# Designing a minibinder against a DUF952 protein

The target is a DUF952 domain-containing protein from Actinomycetota.

Target sequence: MIFHIADRDRWLRSCVEGSYTASTTGVELADEGFIHLSTPQQVPGVVERFYRGMTNLVLLHVDETRLTAPLVYEQLAGAPEPFPHLYGPLNIDAVVHIDDPFPPPTLSVRTG

Starting binder sequence: SEEDKRKAKEYLIKMYGYVKKGDFKKAFFYFNKAAPLMDDRVKAYKIFRKIRKASKKDYEKLYNELMELVENQ

Predicted structure:
Amino acid sequence: MIFHIADRDRWLRSCVEGSYTASTTGVELADEGFIHLSTPQQVPGVVERFYRGMTNLVLLHVDETRLTAPLVYEQLAGAPEPFPHLYGPLNIDAVVHIDDPFPPPTLSVRTG
Amino acid sequence: SEEDKRKAKEYLIKMYGYVKKGDFKKAFFYFNKAAPLMDDRVKAYKIFRKIRKASKKDYEKLYNELMELVENQ
């Protein structure tokens, strides 16, 4: 299972249009040449580096076996480690679960 | 297939027309139609990224690299 942090409204529009082409915040597949994805272990670092203080986010859970575009793990200049890069649009049916909102709200619990 | 090569070339020609106009939204639309018809989609997207970041003087060179990729598949 790999992940993508998305703007909620962009994700909703992409579901209507049938294709998702955003990469990191403010960067498109057309500009970067790939969609940046994350392993579970990489998500906290990506949040700190690129999404710090942002709201209106969802976390997409992506099934690699359903992807229609090539997925390549590679380390580009300036990255601390290899990341999964999707060389094409993210097909909607590869997203099998969504955390909304992301990060999740702090839940109140009863004392005891 | 030769049909896939022909269609990919047609889409790339349209893509390049929009690159020259500075319309990268439409250029990407046609590039994205060409890419699934290409054997090496990863390299195709990497070349398109270079076009997107290039100055106008380099457009034709990079476009020719992309067309050569299709021609040699």
């Amino acid at each position: 299972m790999i992940f993508h942090i998305a703007d909620r409204d962009r994700w909703l529009r992409s579901c209507v249009e049938g294709s998702y082409t955003a990469s990191t915040t403010g960067v498109e597949l057309a500009d970067e040449g790939f969609i940046h994805l994350s392993t579970p272990q990489q998500v906290p670092g990506v949040v700190e580096r690129f999404y710090r203080g942002m709201t209106n986010l969802v976390l997409l859970h992506v099934d690699e076996t359903r992807l229609t575009a090539p997925l390549v793990y590679e380390q580009l200049a300036g990255a601390p480690e290899p990341f999964p890069h999707l060389y094409g649009p993210l097909n909607i049916d590869a997203v099998v679960h969504i955390d909304d909102p992301f990060p999740p709200p702090t839940l109140s619990v009863r004392t005891g | 297939s030769e049909e896939d090569k022909r269609k990919a070339k047609e889409y790339l020609i349209k893509m390049y027309g929009y690159v020259k106009k500075g319309d990268f939204k439409k250029a990407f639309f046609y590039f994205n139609k060409a890419a699934p018809l290409m054997d090496d989609r990863v390299k195709a997207y990497k070349i398109f990224r270079k076009i997107r970041k290039a100055s106008k003087k380099d457009y034709e060179k990079l476009y020719n690299e992309l067309m050569e990729l299709v021609e040699n598949q």

All structures and effects here come from computation, and none has been measured by experiment.

## The middle of helix 3

We begin with V42Y, Y45R and F48L, on the binder's third helix. Val42 rests on the target's Pro70, Val72 and Tyr87, Tyr45 on its Leu29, Tyr87 and Gly88, and Phe48 on its Ala30. Predicted binding is far weaker. No reliable pose emerges; extra bulk at 42 or a charge replacing the ring at 45 could be responsible, but we cannot separate the changes.

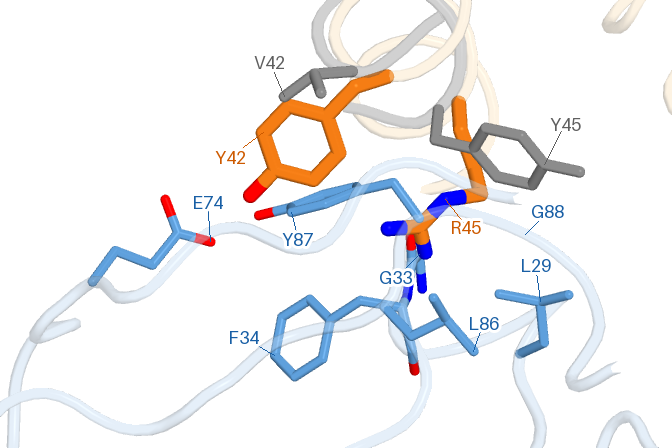
Y45R and V42Y overlaid on the earlier pose near target Leu29, Glu74 and Tyr87, with old side chains gray, new ones orange and target residues blue. Only one of the repeated predictions is pictured each time, with dashes for its possible hydrogen bonds; the discussion ignores those that don't recur across predictions.

Next we pair F28Y with Y45F. Phe28, on binder helix 2, lies against target Leu29 and Ala30, while Tyr45 shares Leu29 and reaches Tyr87 and Gly88. The modelled interface deteriorates sharply. The binder finds no convincing placement, and either the added hydroxyl or the missing one might be the cause.

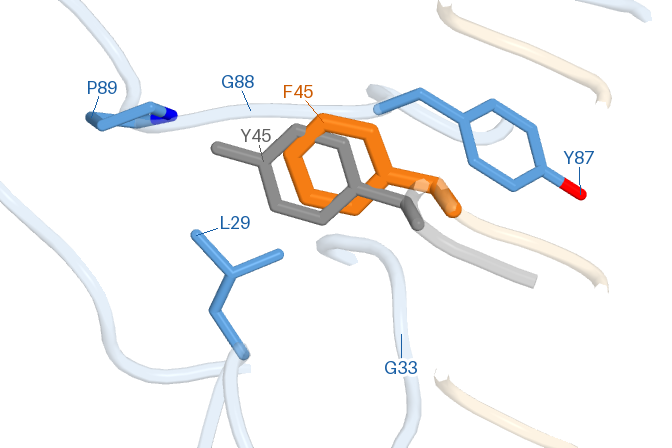
Y45F beside target Leu29, Tyr87 and Gly88.

## Where helices 2 and 3 meet the target

Now take N32D, P36K and F48Y. The binder's Asn32 touches target Pro89, Phe48 touches target Ala30, and Pro36 has no lasting contact. This combination is expected to enhance affinity, and it becomes the running best. Asp32 keeps Pro89, Lys36 stays clear of the target, Tyr48 only grazes Ala30, and binder Arg49 gains contact with target Gly33. Replacing a proline may steady helix 2, though no single change can claim the credit.

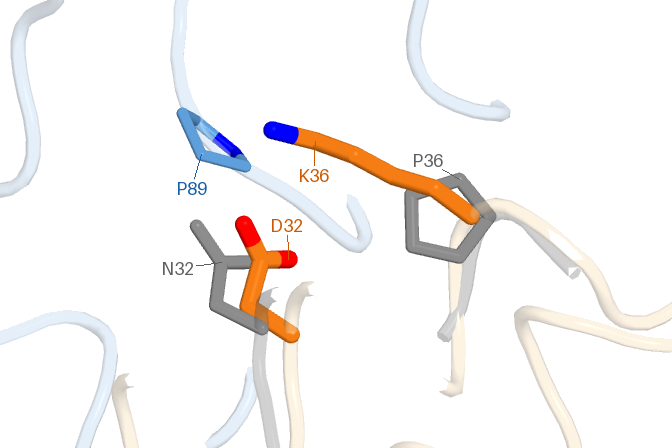
N32D and P36K, with target Pro89.

Y45M comes alone, replacing a binder ring that now covers target Leu29, Gly33, Tyr87 and Gly88. It is computed to be highly unfavorable. With no dependable pose left, we can infer that a flexible hydrophobic chain is insufficient here. Glycines expose their backbone, and a flat ring is well shaped to lie on it.

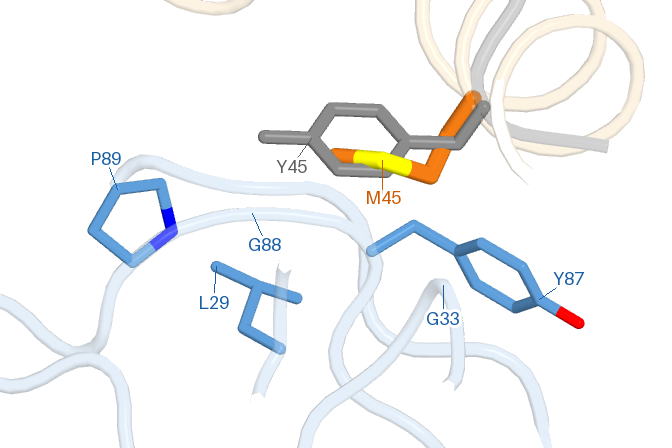
Y45M among target Leu29, Gly33 and Tyr87.

Consider F28V, R41S and R52M. Binder Phe28 covers target Leu29 and Ala30, and Arg41 leans on target Ala69 and Pro70. Arg52 hydrogen-bonds to the target's Ala30 backbone and forms a salt bridge with its Asp31. Together these changes are predicted to impair binding severely. The pose becomes uncertain, plausibly because shorter side chains and a lost charge loosen several parts of the interface at once.

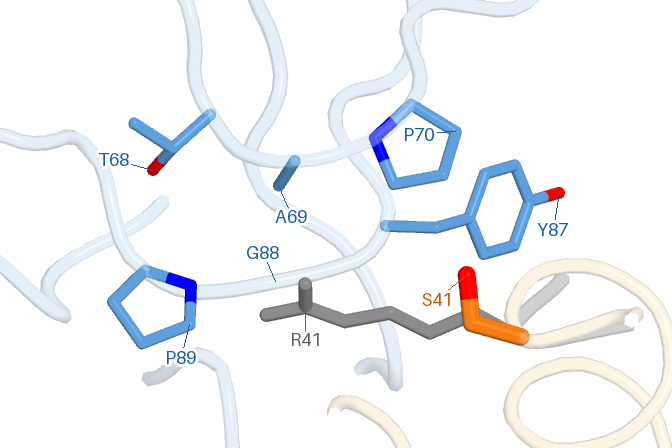
R41S near target Thr68, Ala69 and Pro70.

V42A trims the binder valine nestled against target Pro70, Val72 and Tyr87. Predicted binding is weaker. Alanine reaches only Tyr87, so the valine's branches probably fill useful space in this hydrophobic patch.

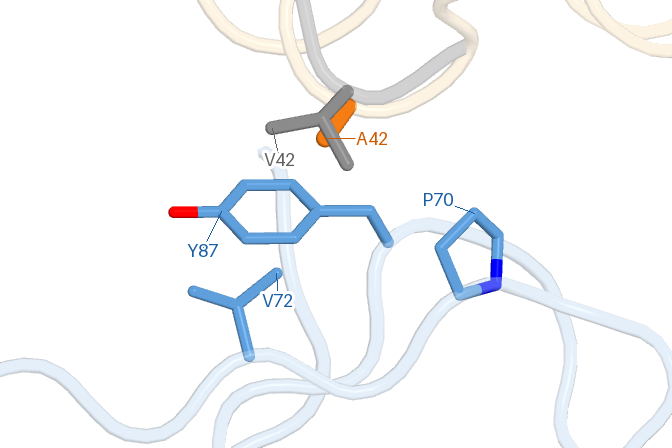
V42A facing target Pro70, Val72 and Tyr87.

## Helix 1 and position 45

The next design combines Y16W with Y45F. Tyr16, on binder helix 1, makes no steady target contact, while Tyr45 lies on target Leu29, Gly33, Tyr87 and Gly88. The modelled interface improves, giving a new running best.

Trp16 is also out of contact, and Phe45 keeps Gly33, Tyr87 and Gly88 but releases Leu29. Binder Tyr48 now settles on target Ala30 and hydrogen-bonds to its backbone, while Arg49 stops packing against target Glu32. That new hydrogen bond may help, though we cannot say which change brings it about. Since Phe45 is tolerated, suspicion for the earlier F28Y and Y45F result shifts toward Tyr28, albeit in a different background.

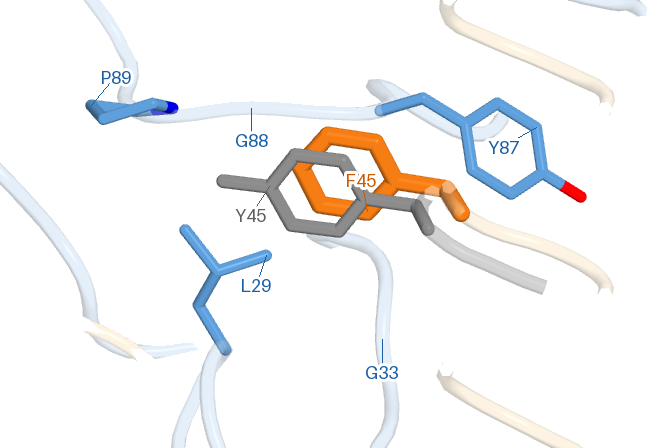
Y45F with target Gly33, Tyr87 and Gly88.

M15F alters the neighboring helix 1 residue, which likewise has no lasting target contact. The change is predicted to improve binding and joins the running best. Phe15 stays off the target, and binder Arg49 even loses a salt bridge to target Glu32, so the contacts do not explain the gain. Firmer packing within the binder is one possibility.

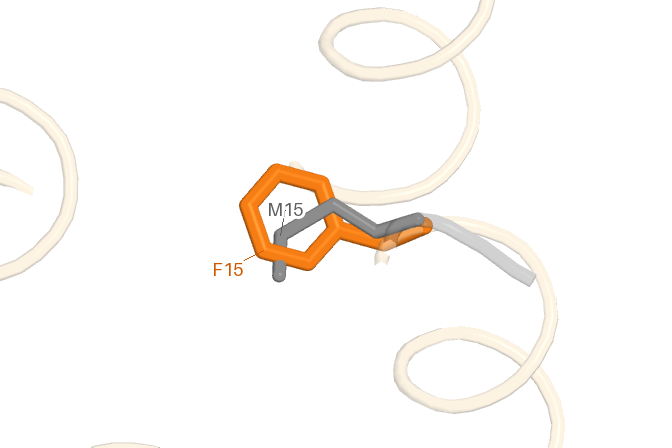
M15F, with no target residue near enough to draw.

## Around the target's Asp31 and Glu32

We turn to D32N with R52H. Binder Asp32 touches target Pro89, and Arg52 holds the target's Ala30 backbone and Asp31 carboxylate. The pair is expected to reduce affinity greatly. Asn32 retains Pro89, but His52 merely rests against Asp31. Binder Tyr48 also leaves target Gly33, while Arg49 regains packing on target Glu32. Histidine is shorter and mostly neutral, making the lost polar bonds a likely cause.

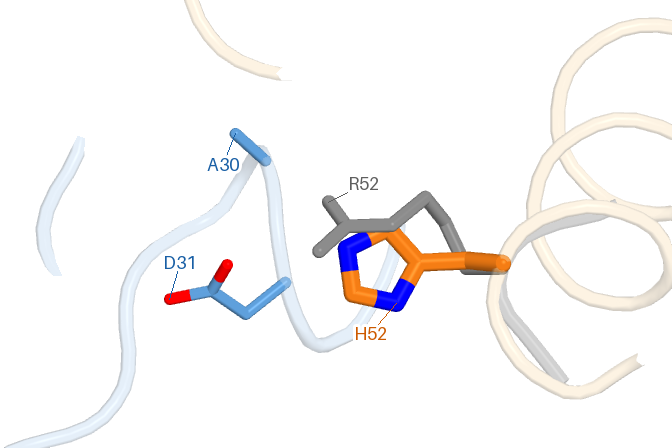
R52H beside target Ala30 and Asp31.

R49N replaces a binder arginine that hydrogen-bonds to the backbone of target Glu32 and lies along Gly33 and Phe34. Predicted binding becomes much weaker. Asn49 touches only Gly33, which binder Tyr48 no longer contacts. Asparagine can donate hydrogen bonds, but apparently lacks the reach needed here.

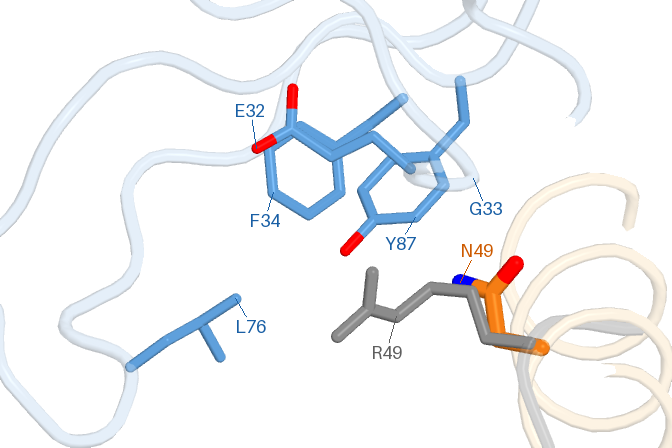
R49N near target Glu32, Gly33 and Phe34.

With D32G and R52N, the binder gives up the side chain on target Pro89 and the arginine bonded to target Ala30 and Asp31. This is computed to be strongly unfavorable. No trustworthy pose remains: asparagine cannot form the salt bridge, and glycine may also loosen helix 2.

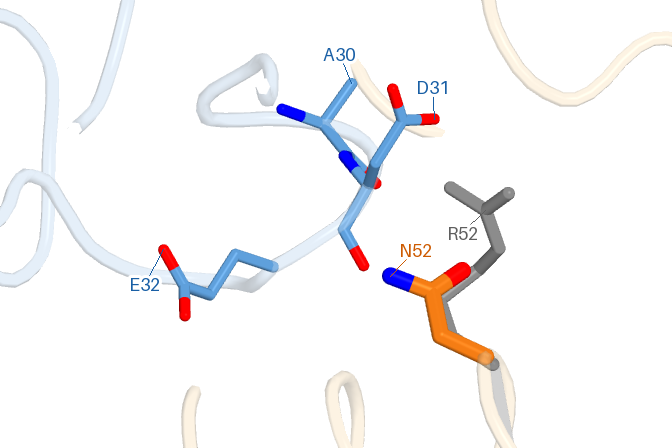
R52N overlaid on the earlier pose, near target Ala30, Asp31 and Glu32.

F45L, R49L and R52Y run along one face of helix 3. Phe45 covers target Gly33, Tyr87 and Gly88, while the arginines bond to the target's stretch from Ala30 to Glu32. The modelled interface deteriorates drastically. The binder cannot be placed with confidence, perhaps because it loses both its flat ring at 45 and positive charges facing an acidic surface.

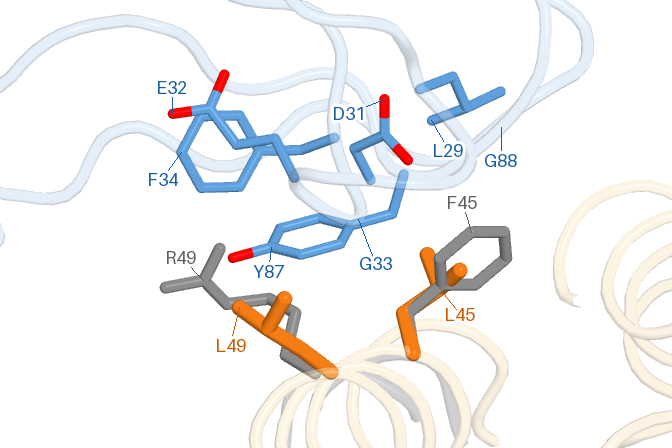
R49L and F45L overlaid on the earlier pose, near target Glu32, Phe34 and Tyr87.

## Across the face of both helices

Another design carries F28T, D32E and R52Q. The outgoing Phe28 touches target Leu29 and Ala30, Asp32 touches target Pro89, and Arg52 bonds to target Ala30 and Asp31. We find a large drop in predicted binding. The pose is again unresolved. Glutamine lacks arginine's charge and threonine offers little hydrophobic surface, so either could contribute.

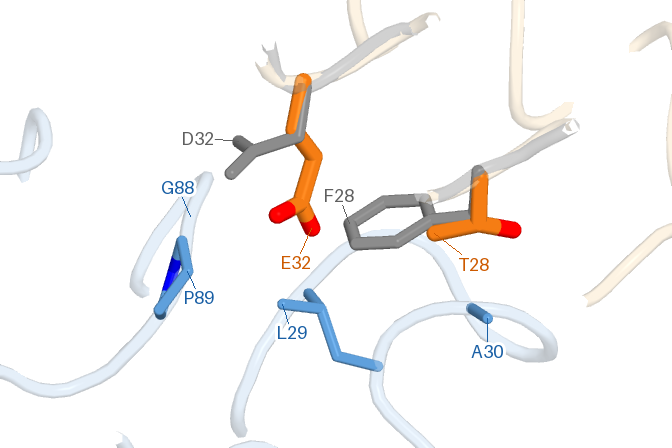
D32E and F28T overlaid on the earlier pose, near target Leu29, Ala30 and Pro89.

Now come F24I, V42L and R52H. Binder Phe24 just brushes target Ala30, Val42 sits on target Pro70, Val72 and Tyr87, and Arg52 bonds to target Ala30 and Asp31. The set is predicted to impair binding heavily. Ile24 skims Ala30 and Asp31, Leu42 keeps the valine's partners, and binder Phe45 loses target Gly33. His52 touches Asp31 and hydrogen-bonds to its backbone, which probably cannot replace the salt bridge.

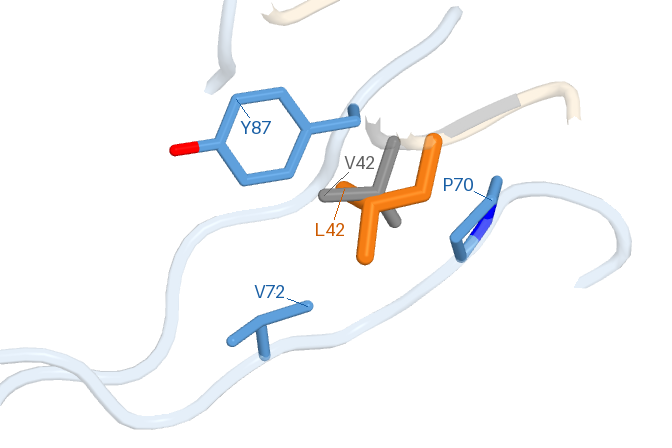
V42L against target Pro70, Val72 and Tyr87.

F28M and F45Y change the binder ring on target Leu29 and Ala30 and the ring on target Gly33, Tyr87 and Gly88. Predicted binding is essentially unchanged, and the running best stands. Both new residues keep those partners. This suggests that position 28 can do without a ring, and that 45 accepts either phenylalanine or tyrosine.

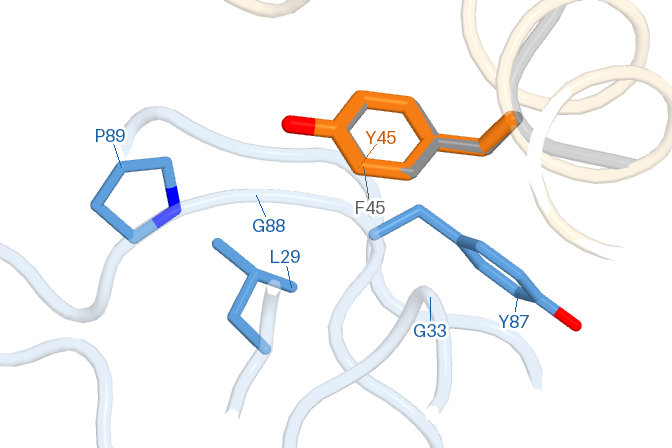
F45Y beside target Gly33, Tyr87 and Gly88.

## The arginines at 49 and 52

Here is R52H by itself, replacing the binder arginine bonded to target Ala30 and Asp31. It is expected to reduce affinity substantially. His52 only leans on Asp31, and binder Tyr48 and Arg49 both lose target Gly33. This change alone could therefore account for both earlier His52 results, and Arg52 seems to help seat its neighbors.

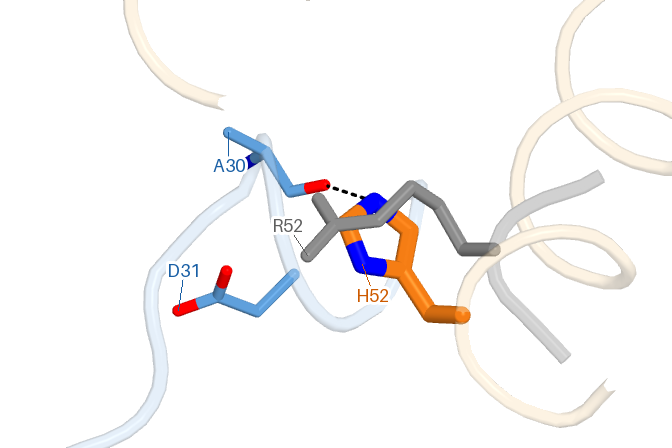
R52H with target Ala30 and Asp31.

F45L and R49E replace the binder ring on target Gly33, Tyr87 and Gly88 and the arginine spanning target Glu32 to Phe34. The pair is computed to be very unfavorable, and no credible pose results. Glutamate may be repelled by the target's acidic residues, while leucine lacks a flat face.

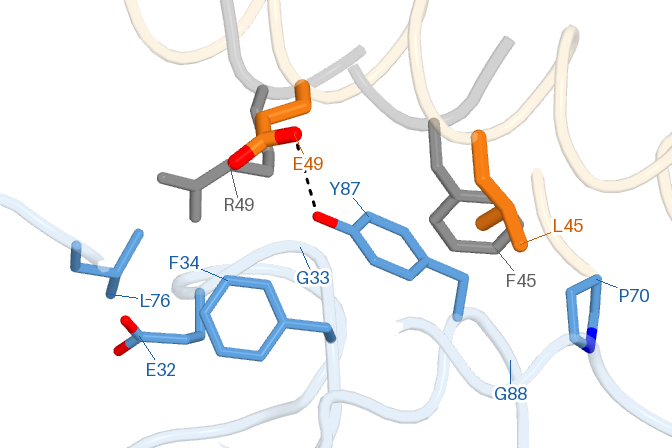
R49E and F45L near target Glu32, Phe34 and Tyr87.

## What this target wants

The overall best design carries M15F, Y16W, N32D, P36K, Y45F and F48Y. Its predicted binding is far stronger than the starting design's, and its interface is modelled with confidence.

Best binder sequence: SEEDKRKAKEYLIKFWGYVKKGDFKKAFFYFDKAAKLMDDRVKAFKIYRKIRKASKKDYEKLYNELMELVENQ

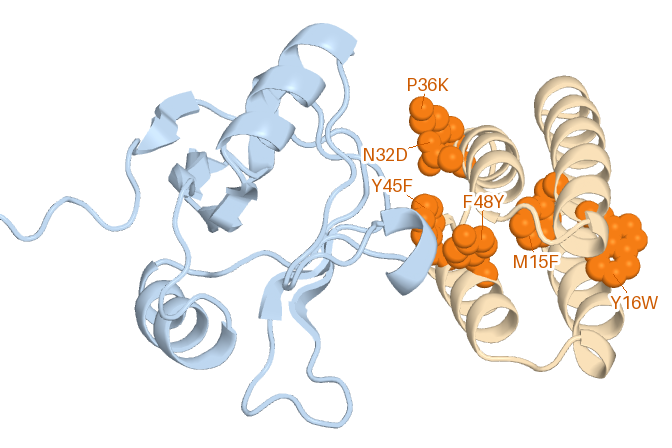
The whole complex, with the target pale blue, the binder pale orange and the side chains that differ from the start as orange spheres.

The predictions favor long, positive side chains at binder positions 49 and 52, where arginines meet the target's backbone and acidic Asp31. They favor an aromatic ring at 45, over target Gly33, Tyr87 and Gly88, and a hydrophobic residue larger than alanine at 42, such as valine. At 28, phenylalanine or methionine can cover target Leu29 and Ala30.

Around these, binder Tyr48 bonds to the target's Ala30 backbone, Asp32 touches its Pro89, Arg41 bonds to its Thr68 backbone, and Lys46 pairs with its Glu74, though none was tested alone. Phenylalanine at 15 is favored even without touching the target.

The predictions argue against shortening or neutralizing the arginines at 49 and 52, dropping the ring at 45, or shrinking Val42. Tyrosine at 28 is also suspect, on less direct evidence.